The target is a thioredoxin from Actinomycetes, one of a family of small redox proteins.

Target sequence: MPDDTAGLIELRAEDFEDVLAGNDFLVINFGASWCGPCRAFRTAYTDTADENRDITFALVDVEKQPELRTAFDVEAIPKIAVLRGGALVFAHEGALPEEALQDVLRQVRELDVEELRRAAAASRA

The starting binder is a helical miniprotein of 81 residues: QSFFYGYFPAMIAFLLRLLREGADPEDVEEARSLVRSYARAQRALVEARARGDDERIERRLRRQRILAQRFQSLYERVESR

Predicted complex (target, then binder):
């Protein structure tokens, strides 16, 4: 079973498009195995994922996924990015306490998703 | 119709393709710059909406549209080669 407690997935460059097509609310944690602050943040991240099972939480190892590191302009780890309705609505370099991450997600839930999607669709012709 | 309709994941997917294929460095850098600018504009729009700043909201929407159009133009140029 991929995950029976939370929707944690390992995100790779080749999977990115499919993951986004299937997940309208996605949180990405960029890190590396050698990164102490990343390991310290993992508990807050996992706990947040457990409390928000409707949201997909992904992990990216920037050493194994250099293209994703470049594409998301990752300069320091851990980095958290939040995608909602096809938009990058939050990005932060540095660990966050669980309470801060939960607050970010609460604010993202309050966004007008239909407006975000409509704006994205309006550039189609 | 249009491949790039202001949808950030599609912009990222295109950039990932360019990186993996070892595309022309000028095209890669243009795509990187546009992705970065578009992402910044999206976050700024979220902040403007949280403050209820209608003037900033309008400016950020225009910025997003301009950047998406430039990305579409880049995509079409690369695909036409």
């Amino acid at each position: 079973m991929p995950d029976d407690t939370a929707g944690l997935i390992e995100l790779r460059a080749e999977d990115f498009e499919d993951v986004l097509a299937g997940n309208d609310f996605l949180v990405i944690n960029f890190g590396a195995s050698w990164c102490g602050p990343c390991r310290a943040f993992r508990t807050a991240y996992t706990d947040t994922a457990d409390e928000n099972r409707d949201i997909t939480f992904a992990l990216v190892d920037v050493e194994k996924q250099p293209e994703l590191r470049t594409a998301f302009d990752v300069e320091a780890i851990p980095k958290i990015a939040v995608l909602r309705g096809g938009a990058l609505v939050f990005a932060h370099e540095g660990a966050l306490p669980e309470e801060a991450l939960q607050d970010v997600l609460r604010q993202v839930r309050e966004l007008d998703v239909e407006e975000l999607r409509r704006a994205a669709a309006a550039s189609r012709a | 119709q249009s491949f790039f309709y202001g949808y950030f994941p599609a912009m990222i997917a295109f950039l990932l393709r360019l990186l993996r294929e070892g595309a022309d460095p000028e095209d890669v850098e243009e795509a990187r710059s546009l992705v970065r600018s578009y992402a910044r504009a999206q976050r700024a729009l979220v902040e403007a909406r949280a403050r209820g700043d209608d003037e900033r909201i309008e400016r950020r929407l225009r910025r997003q549209r301009i950047l998406a159009q430039r990305f579409q133009s880049l995509y079409e140029r690369v695909e036409s080669r």

The site on the target spans helical residues, including Phe16, Glu17, Leu20, Glu67, Ala71 and Phe72, and strand residues from Ala87 to Ala91. All structures and binding effects described here are computed, not measured. Each variant carries one mutation in the binder and is compared with the reference, the best design up to that point.

Should L15V be avoided? No, it is predicted to boost binding, and the variant becomes the reference. Leu15, in the binder's first helix, rests against the target's Ala71, and valine keeps that contact. Elsewhere, binder Pro9 now meets target Phe16, and binder Arg32 hydrogen-bonds to the backbone of target Thr70. The shorter side chain may let the binder settle closer.

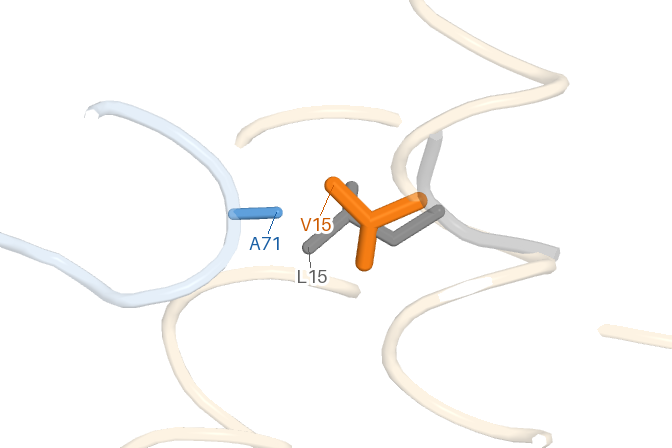
L15V beside target Ala71, with the old side chain in gray, the new one in orange and target residues in blue. Here and below, any dashes link polar atoms that lie close in one sampled model; the description keeps to bonds found in a majority of the models.

Does the S2L variant bind the target better or worse than the reference? Worse, by prediction. Ser2 lies in the binder's opening loop and has no lasting contact with the target, yet with leucine there the complex cannot be modelled reliably. The contacts do not explain this, and the mutation is dropped.

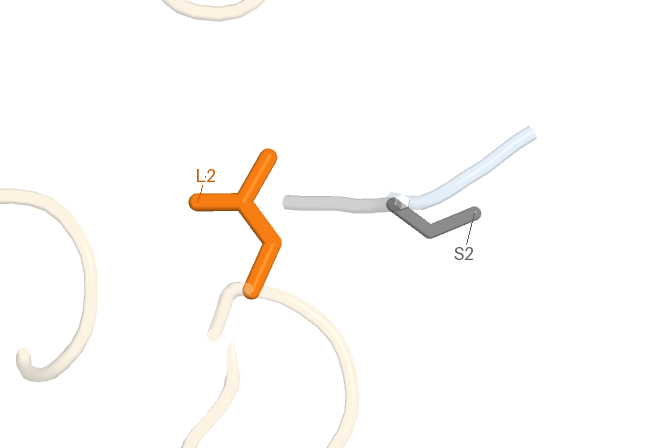
S2L, with the variant laid onto the earlier design's pose and no target residue near enough to draw.

Does V46A make the binder hold the target better? No, predicted binding falls sharply, so valine stays. In the binder's second helix, Val46 sits against the target's Val89 and Leu111. Alanine is probably too short to cover this hydrophobic pair, and the variant has no dependable binding pose.

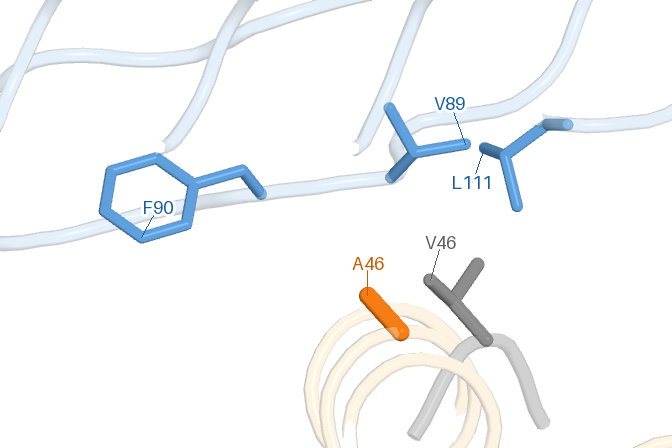
V46A with target Val89, Phe90 and Leu111.

Can we expect F8M to improve affinity? No, computed affinity drops steeply, and the reference is unchanged. Phe8, in the binder's first helix, nestles among the target's Phe72, Leu83 and Leu88, while its backbone hydrogen-bonds to that of target Gly86. With methionine, the binder's placement becomes uncertain. A flexible chain, though hydrophobic, seems a poor substitute for a broad, rigid ring.

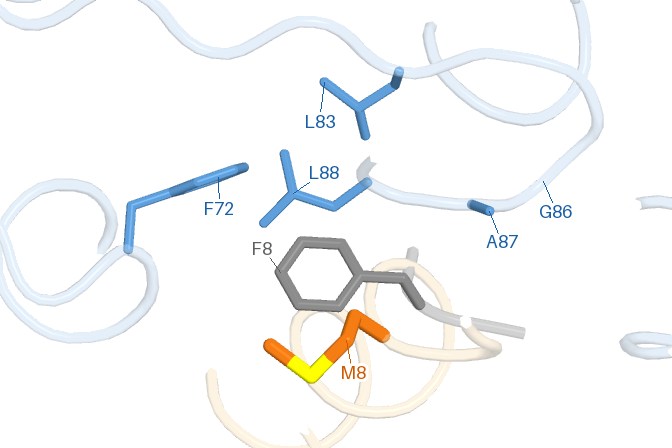
F8M among target Phe72, Leu83, Gly86, Ala87 and Leu88.

Would A39V damage the interface? Yes, predicted binding suffers, and the variant is set aside. Position 39, in the binder's second helix, touches the target's Leu88 as either alanine or valine. Binder Arg36 gains contact with target Asp73, but binder Gln42 stops packing against target Ala87, and binder Arg43 against target Phe90 and Ala91. The added bulk may prop the helix away from the strand.

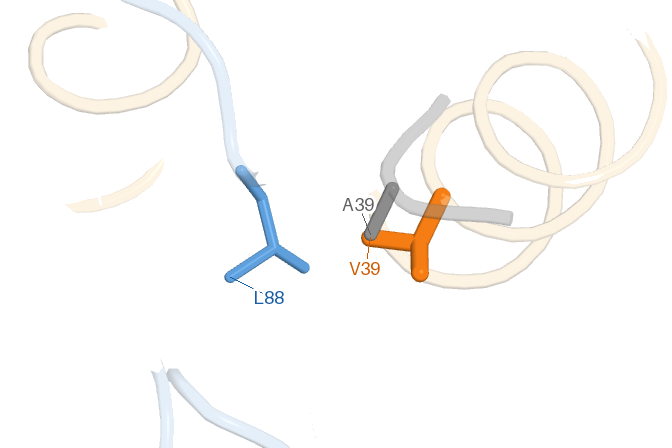
A39V beside target Leu88.

Is Y38F a mutation to avoid? Yes, modelled binding drops, so tyrosine remains. Tyr38, in the binder's second helix, only grazes the target's Ser123. Phenylalanine lacks just the hydroxyl group, yet no trustworthy pose emerges. So faint a contact does little to explain the loss.

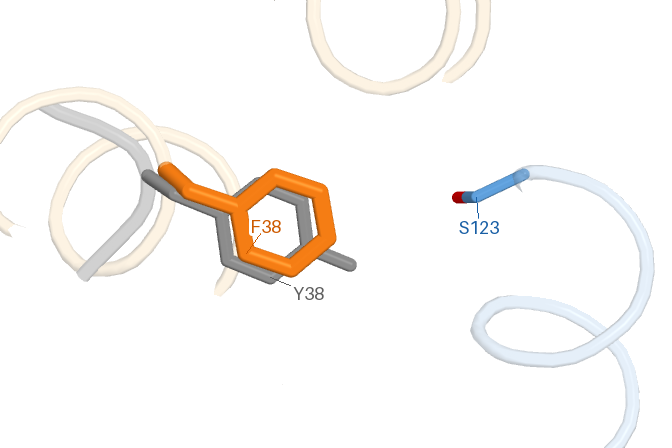
Y38F near target Ser123.

If we choose L19N, is binding better or worse? It is predicted to be worse, and we keep the reference. Leu19, in the binder's first helix, lies against the target's Glu67 and Thr70. Asparagine forms a hydrogen bond to Glu67 instead, and the binder adopts a different pose. One polar bond apparently does not make up for leucine's nonpolar packing.

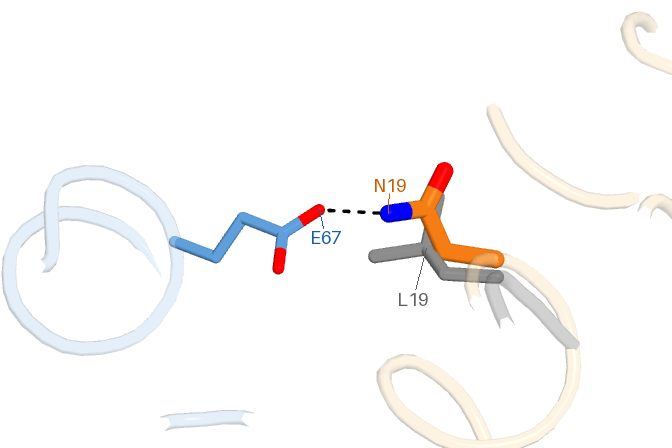
L19N with target Glu67, the old binder laid onto the new pose.

Does A39G help the binder? Yes, predicted binding rises greatly, and this variant is the new reference. Binder Ala39 presses on the target's Leu88, whereas glycine hardly reaches it. Glycine usually costs a helix some stability, but here it may relieve crowding against the strand. That reading also fits valine, since the larger the residue at this position, the poorer the result.

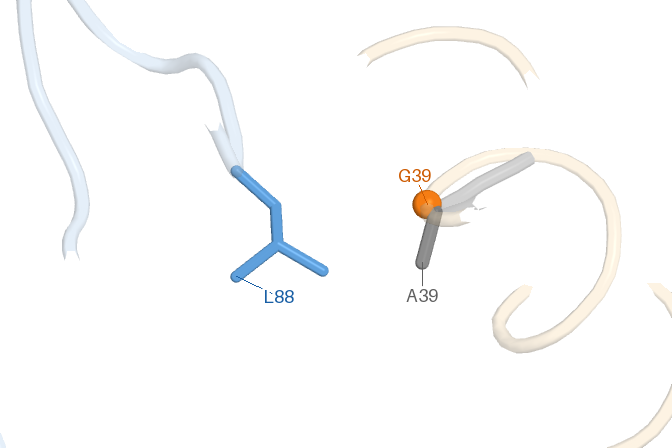
A39G beside target Leu88.

Might A13V improve affinity? Yes, computed affinity improves, and the mutation is carried forward. In the binder's first helix, Ala13 touches the target's Glu17, and valine reaches target Phe16 as well, plausibly filling spare room beside the ring.

The surrounding contacts shift too. Binder Phe4 meets target Arg124, and binder Tyr5 packs against target Glu17 and hydrogen-bonds to it. Binder Tyr7 loses its contact with target Gly86, binder Phe8 its backbone bond to that glycine, and binder Pro9 its contact with target Phe16. The gain may owe something to this rearrangement.

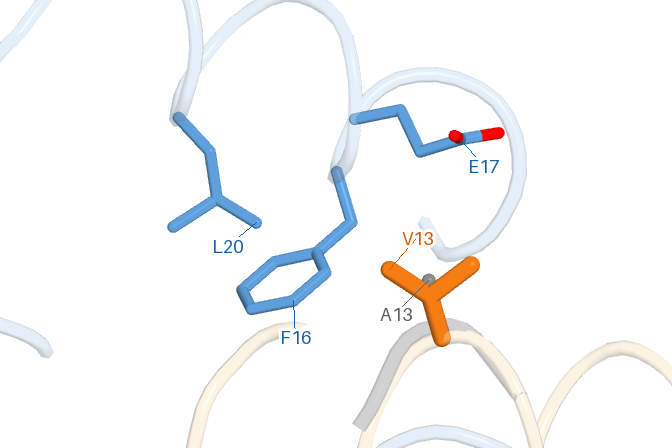
A13V with target Phe16, Glu17 and Leu20.

Does V46A harm the interface when made in this newer reference? Yes, predicted binding suffers badly, and valine is retained. Binder Val46 still lies on the target's Val89 and Leu111, and alanine again leaves the pose in doubt. The gains elsewhere do not appear to replace this hydrophobic contact.

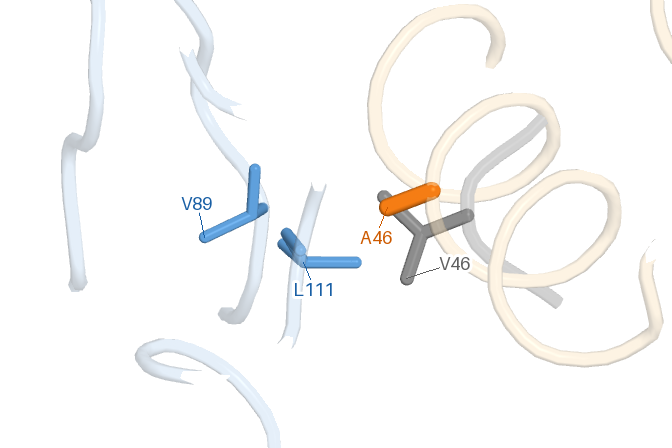
V46A with target Val89 and Leu111.

Should we steer clear of V15F? Yes, modelled binding falls a long way, so the reference stands. Binder Val15 fits against the target's Ala71, while phenylalanine yields no convincing complex. With valine ahead of leucine and far ahead of phenylalanine, the likely lesson is that space here is tight.

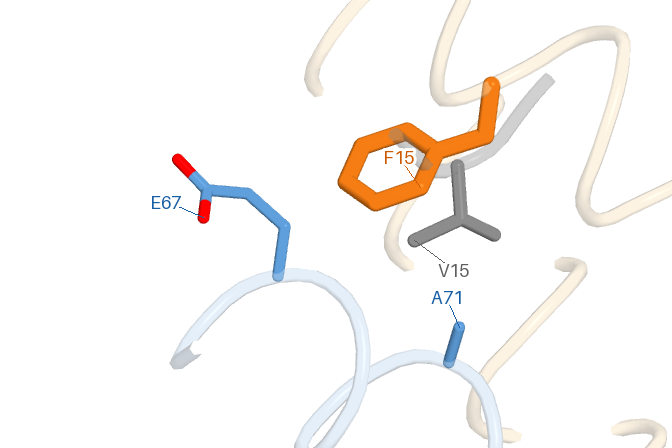
V15F near target Glu67 and Ala71.

How does the I12T variant bind compared with the reference? Much worse, by prediction, and it is discarded. Ile12, in the binder's first helix, contacts the target's Phe16, Ala71 and Phe72. Threonine is similarly branched but smaller and polar, and the binder finds no reliable position with it. Its hydroxyl is probably ill suited to burial in this hydrophobic patch.

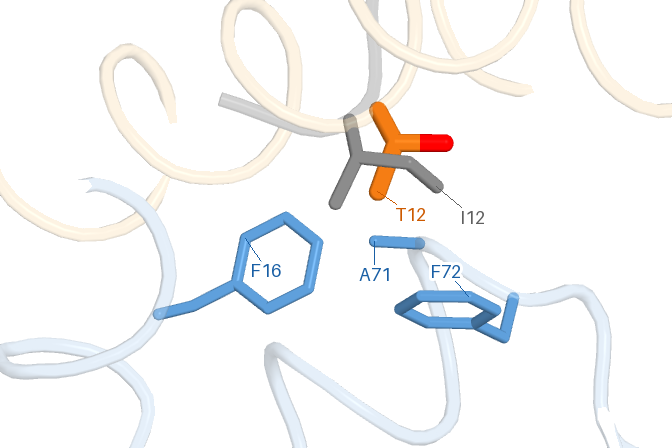
I12T among target Phe16, Ala71 and Phe72.

Does L19R make binding better? No, the variant is predicted to bind far worse, and leucine stays. Binder Leu19 covers the target's Glu67 and Thr70. Arginine could in principle pair with the glutamate, but the calculation produces no credible pose. As with asparagine, the result suggests that nonpolar packing matters more here than a polar partner for Glu67.

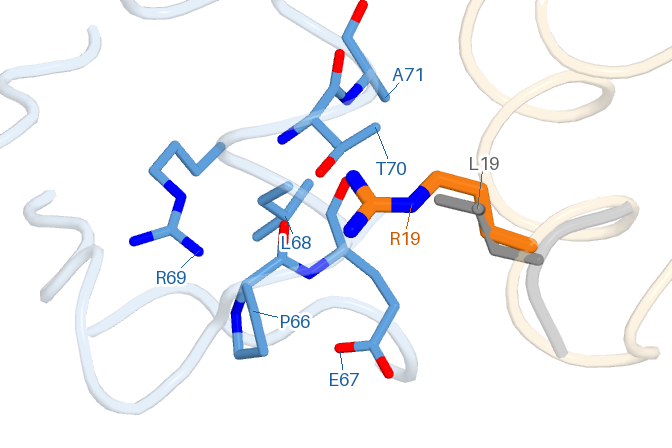
L19R laid onto the earlier design's pose, with target Pro66, Glu67, Leu68, Arg69, Thr70 and Ala71.

Would R65E raise affinity? No, predicted affinity is about steady, and the reference is kept. Arg65, in the binder's third helix, brushes the target's Ala122 and Ser123. Glutamate hydrogen-bonds to the backbone of target Ala125, while binder Phe4 loses contact with target Arg124. This position seems peripheral enough to tolerate a reversal of charge.

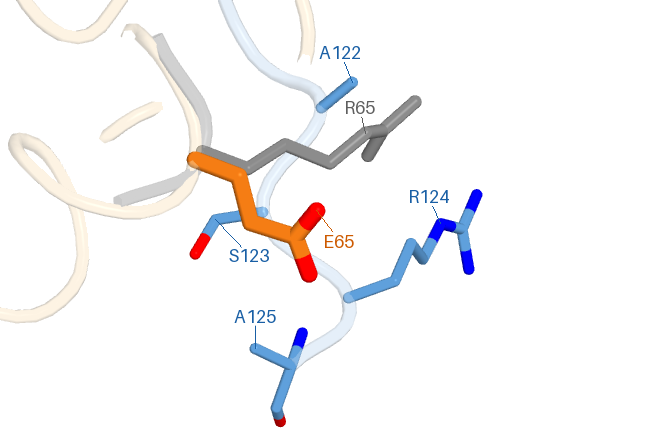
R65E with target Ala122, Ser123, Arg124 and Ala125.

Does L16V damage the interface? Yes, computed binding declines, so the mutation is not adopted. Leu16, in the binder's first helix, spans the target's Phe16, Glu67, Leu68 and Ala71, whereas valine reaches only the first two. Binder Arg20 gains contact with target Glu67, and binder Tyr5 loses contact with target Leu20. Unlike its neighbor at position 15, this residue appears to need leucine's length.

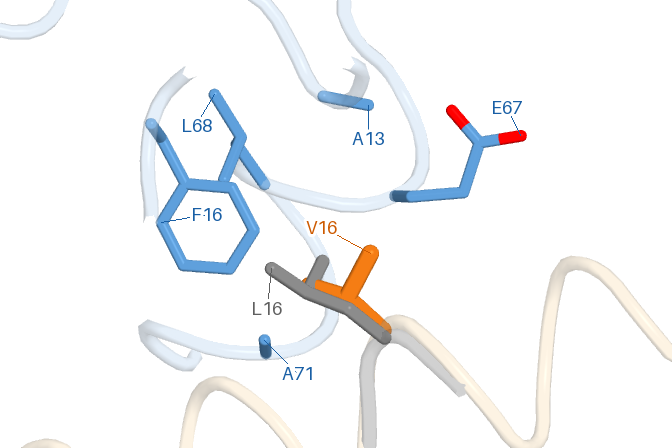
L16V with target Ala13, Phe16, Glu67, Leu68 and Ala71.

Should R43I be avoided? Not necessarily; it is predicted to be roughly neutral, and the reference remains. Arg43, in the binder's second helix, lies along the target's Leu88, Val89, Phe90 and Ala91, and isoleucine keeps those contacts. Elsewhere, binder Phe4 no longer packs against target Arg124, nor binder Arg36 against target Asp73. Arginine probably serves here through its hydrocarbon stem more than its charge.

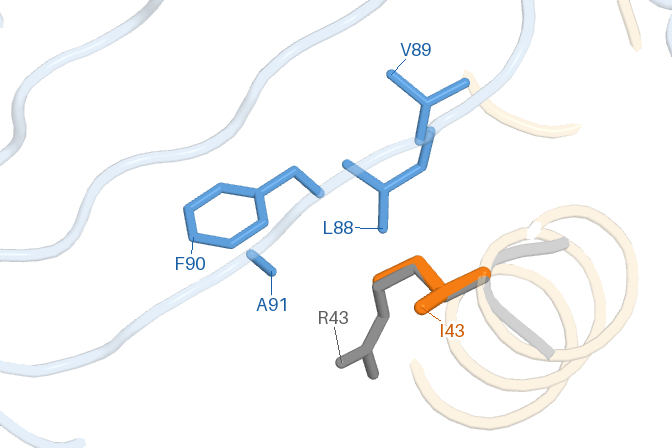
R43I along target Leu88, Val89, Phe90 and Ala91.

The best design overall combines L15V, A39G and A13V. It is predicted to bind far better than the starting binder, and its interface is modelled with confidence.

Final sequence: QSFFYGYFPAMIVFVLRLLREGADPEDVEEARSLVRSYGRAQRALVEARARGDDERIERRLRRQRILAQRFQSLYERVESR

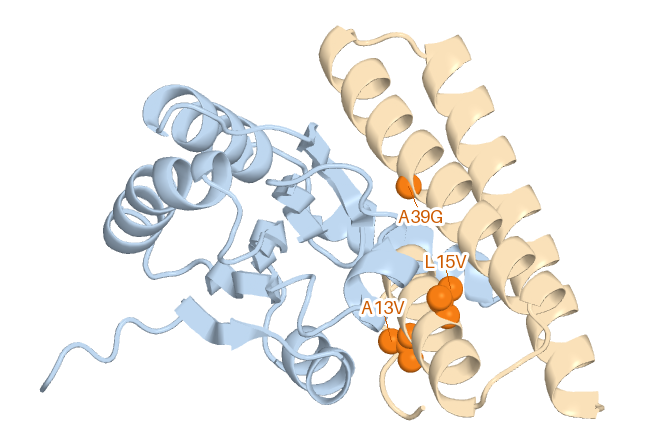
The whole final complex, with the target in pale blue, the binder in pale orange and the side chains that differ from the start as orange spheres.

What, then, does this target want from a binder? The predictions favor hydrophobic side chains matched closely to the available space. On the binder's first helix, that means an aromatic ring at position 8 for target Phe72, Leu83 and Leu88, isoleucine at 12 for target Phe16, Ala71 and Phe72, compact valines at 13 and 15, and leucines at 16 and 19 around target Glu67.

On the binder's second helix, they favor glycine at 39, opposite target Leu88, and valine at 46, against target Val89 and Leu111. The modelled interface also includes salt bridges from binder Arg32 and Arg36 to target Asp73 and from binder Arg49 to target Glu115, though no variant tests them. Binder position 43 accepts arginine or isoleucine, and position 65 either charge.

The predictions argue against added bulk at binder positions 15 and 39, shorter side chains at 16 and 46, methionine at 8, and polar replacements at 12 and 19. They also favor keeping the binder's Ser2 and Tyr38, although neither makes much contact with the target.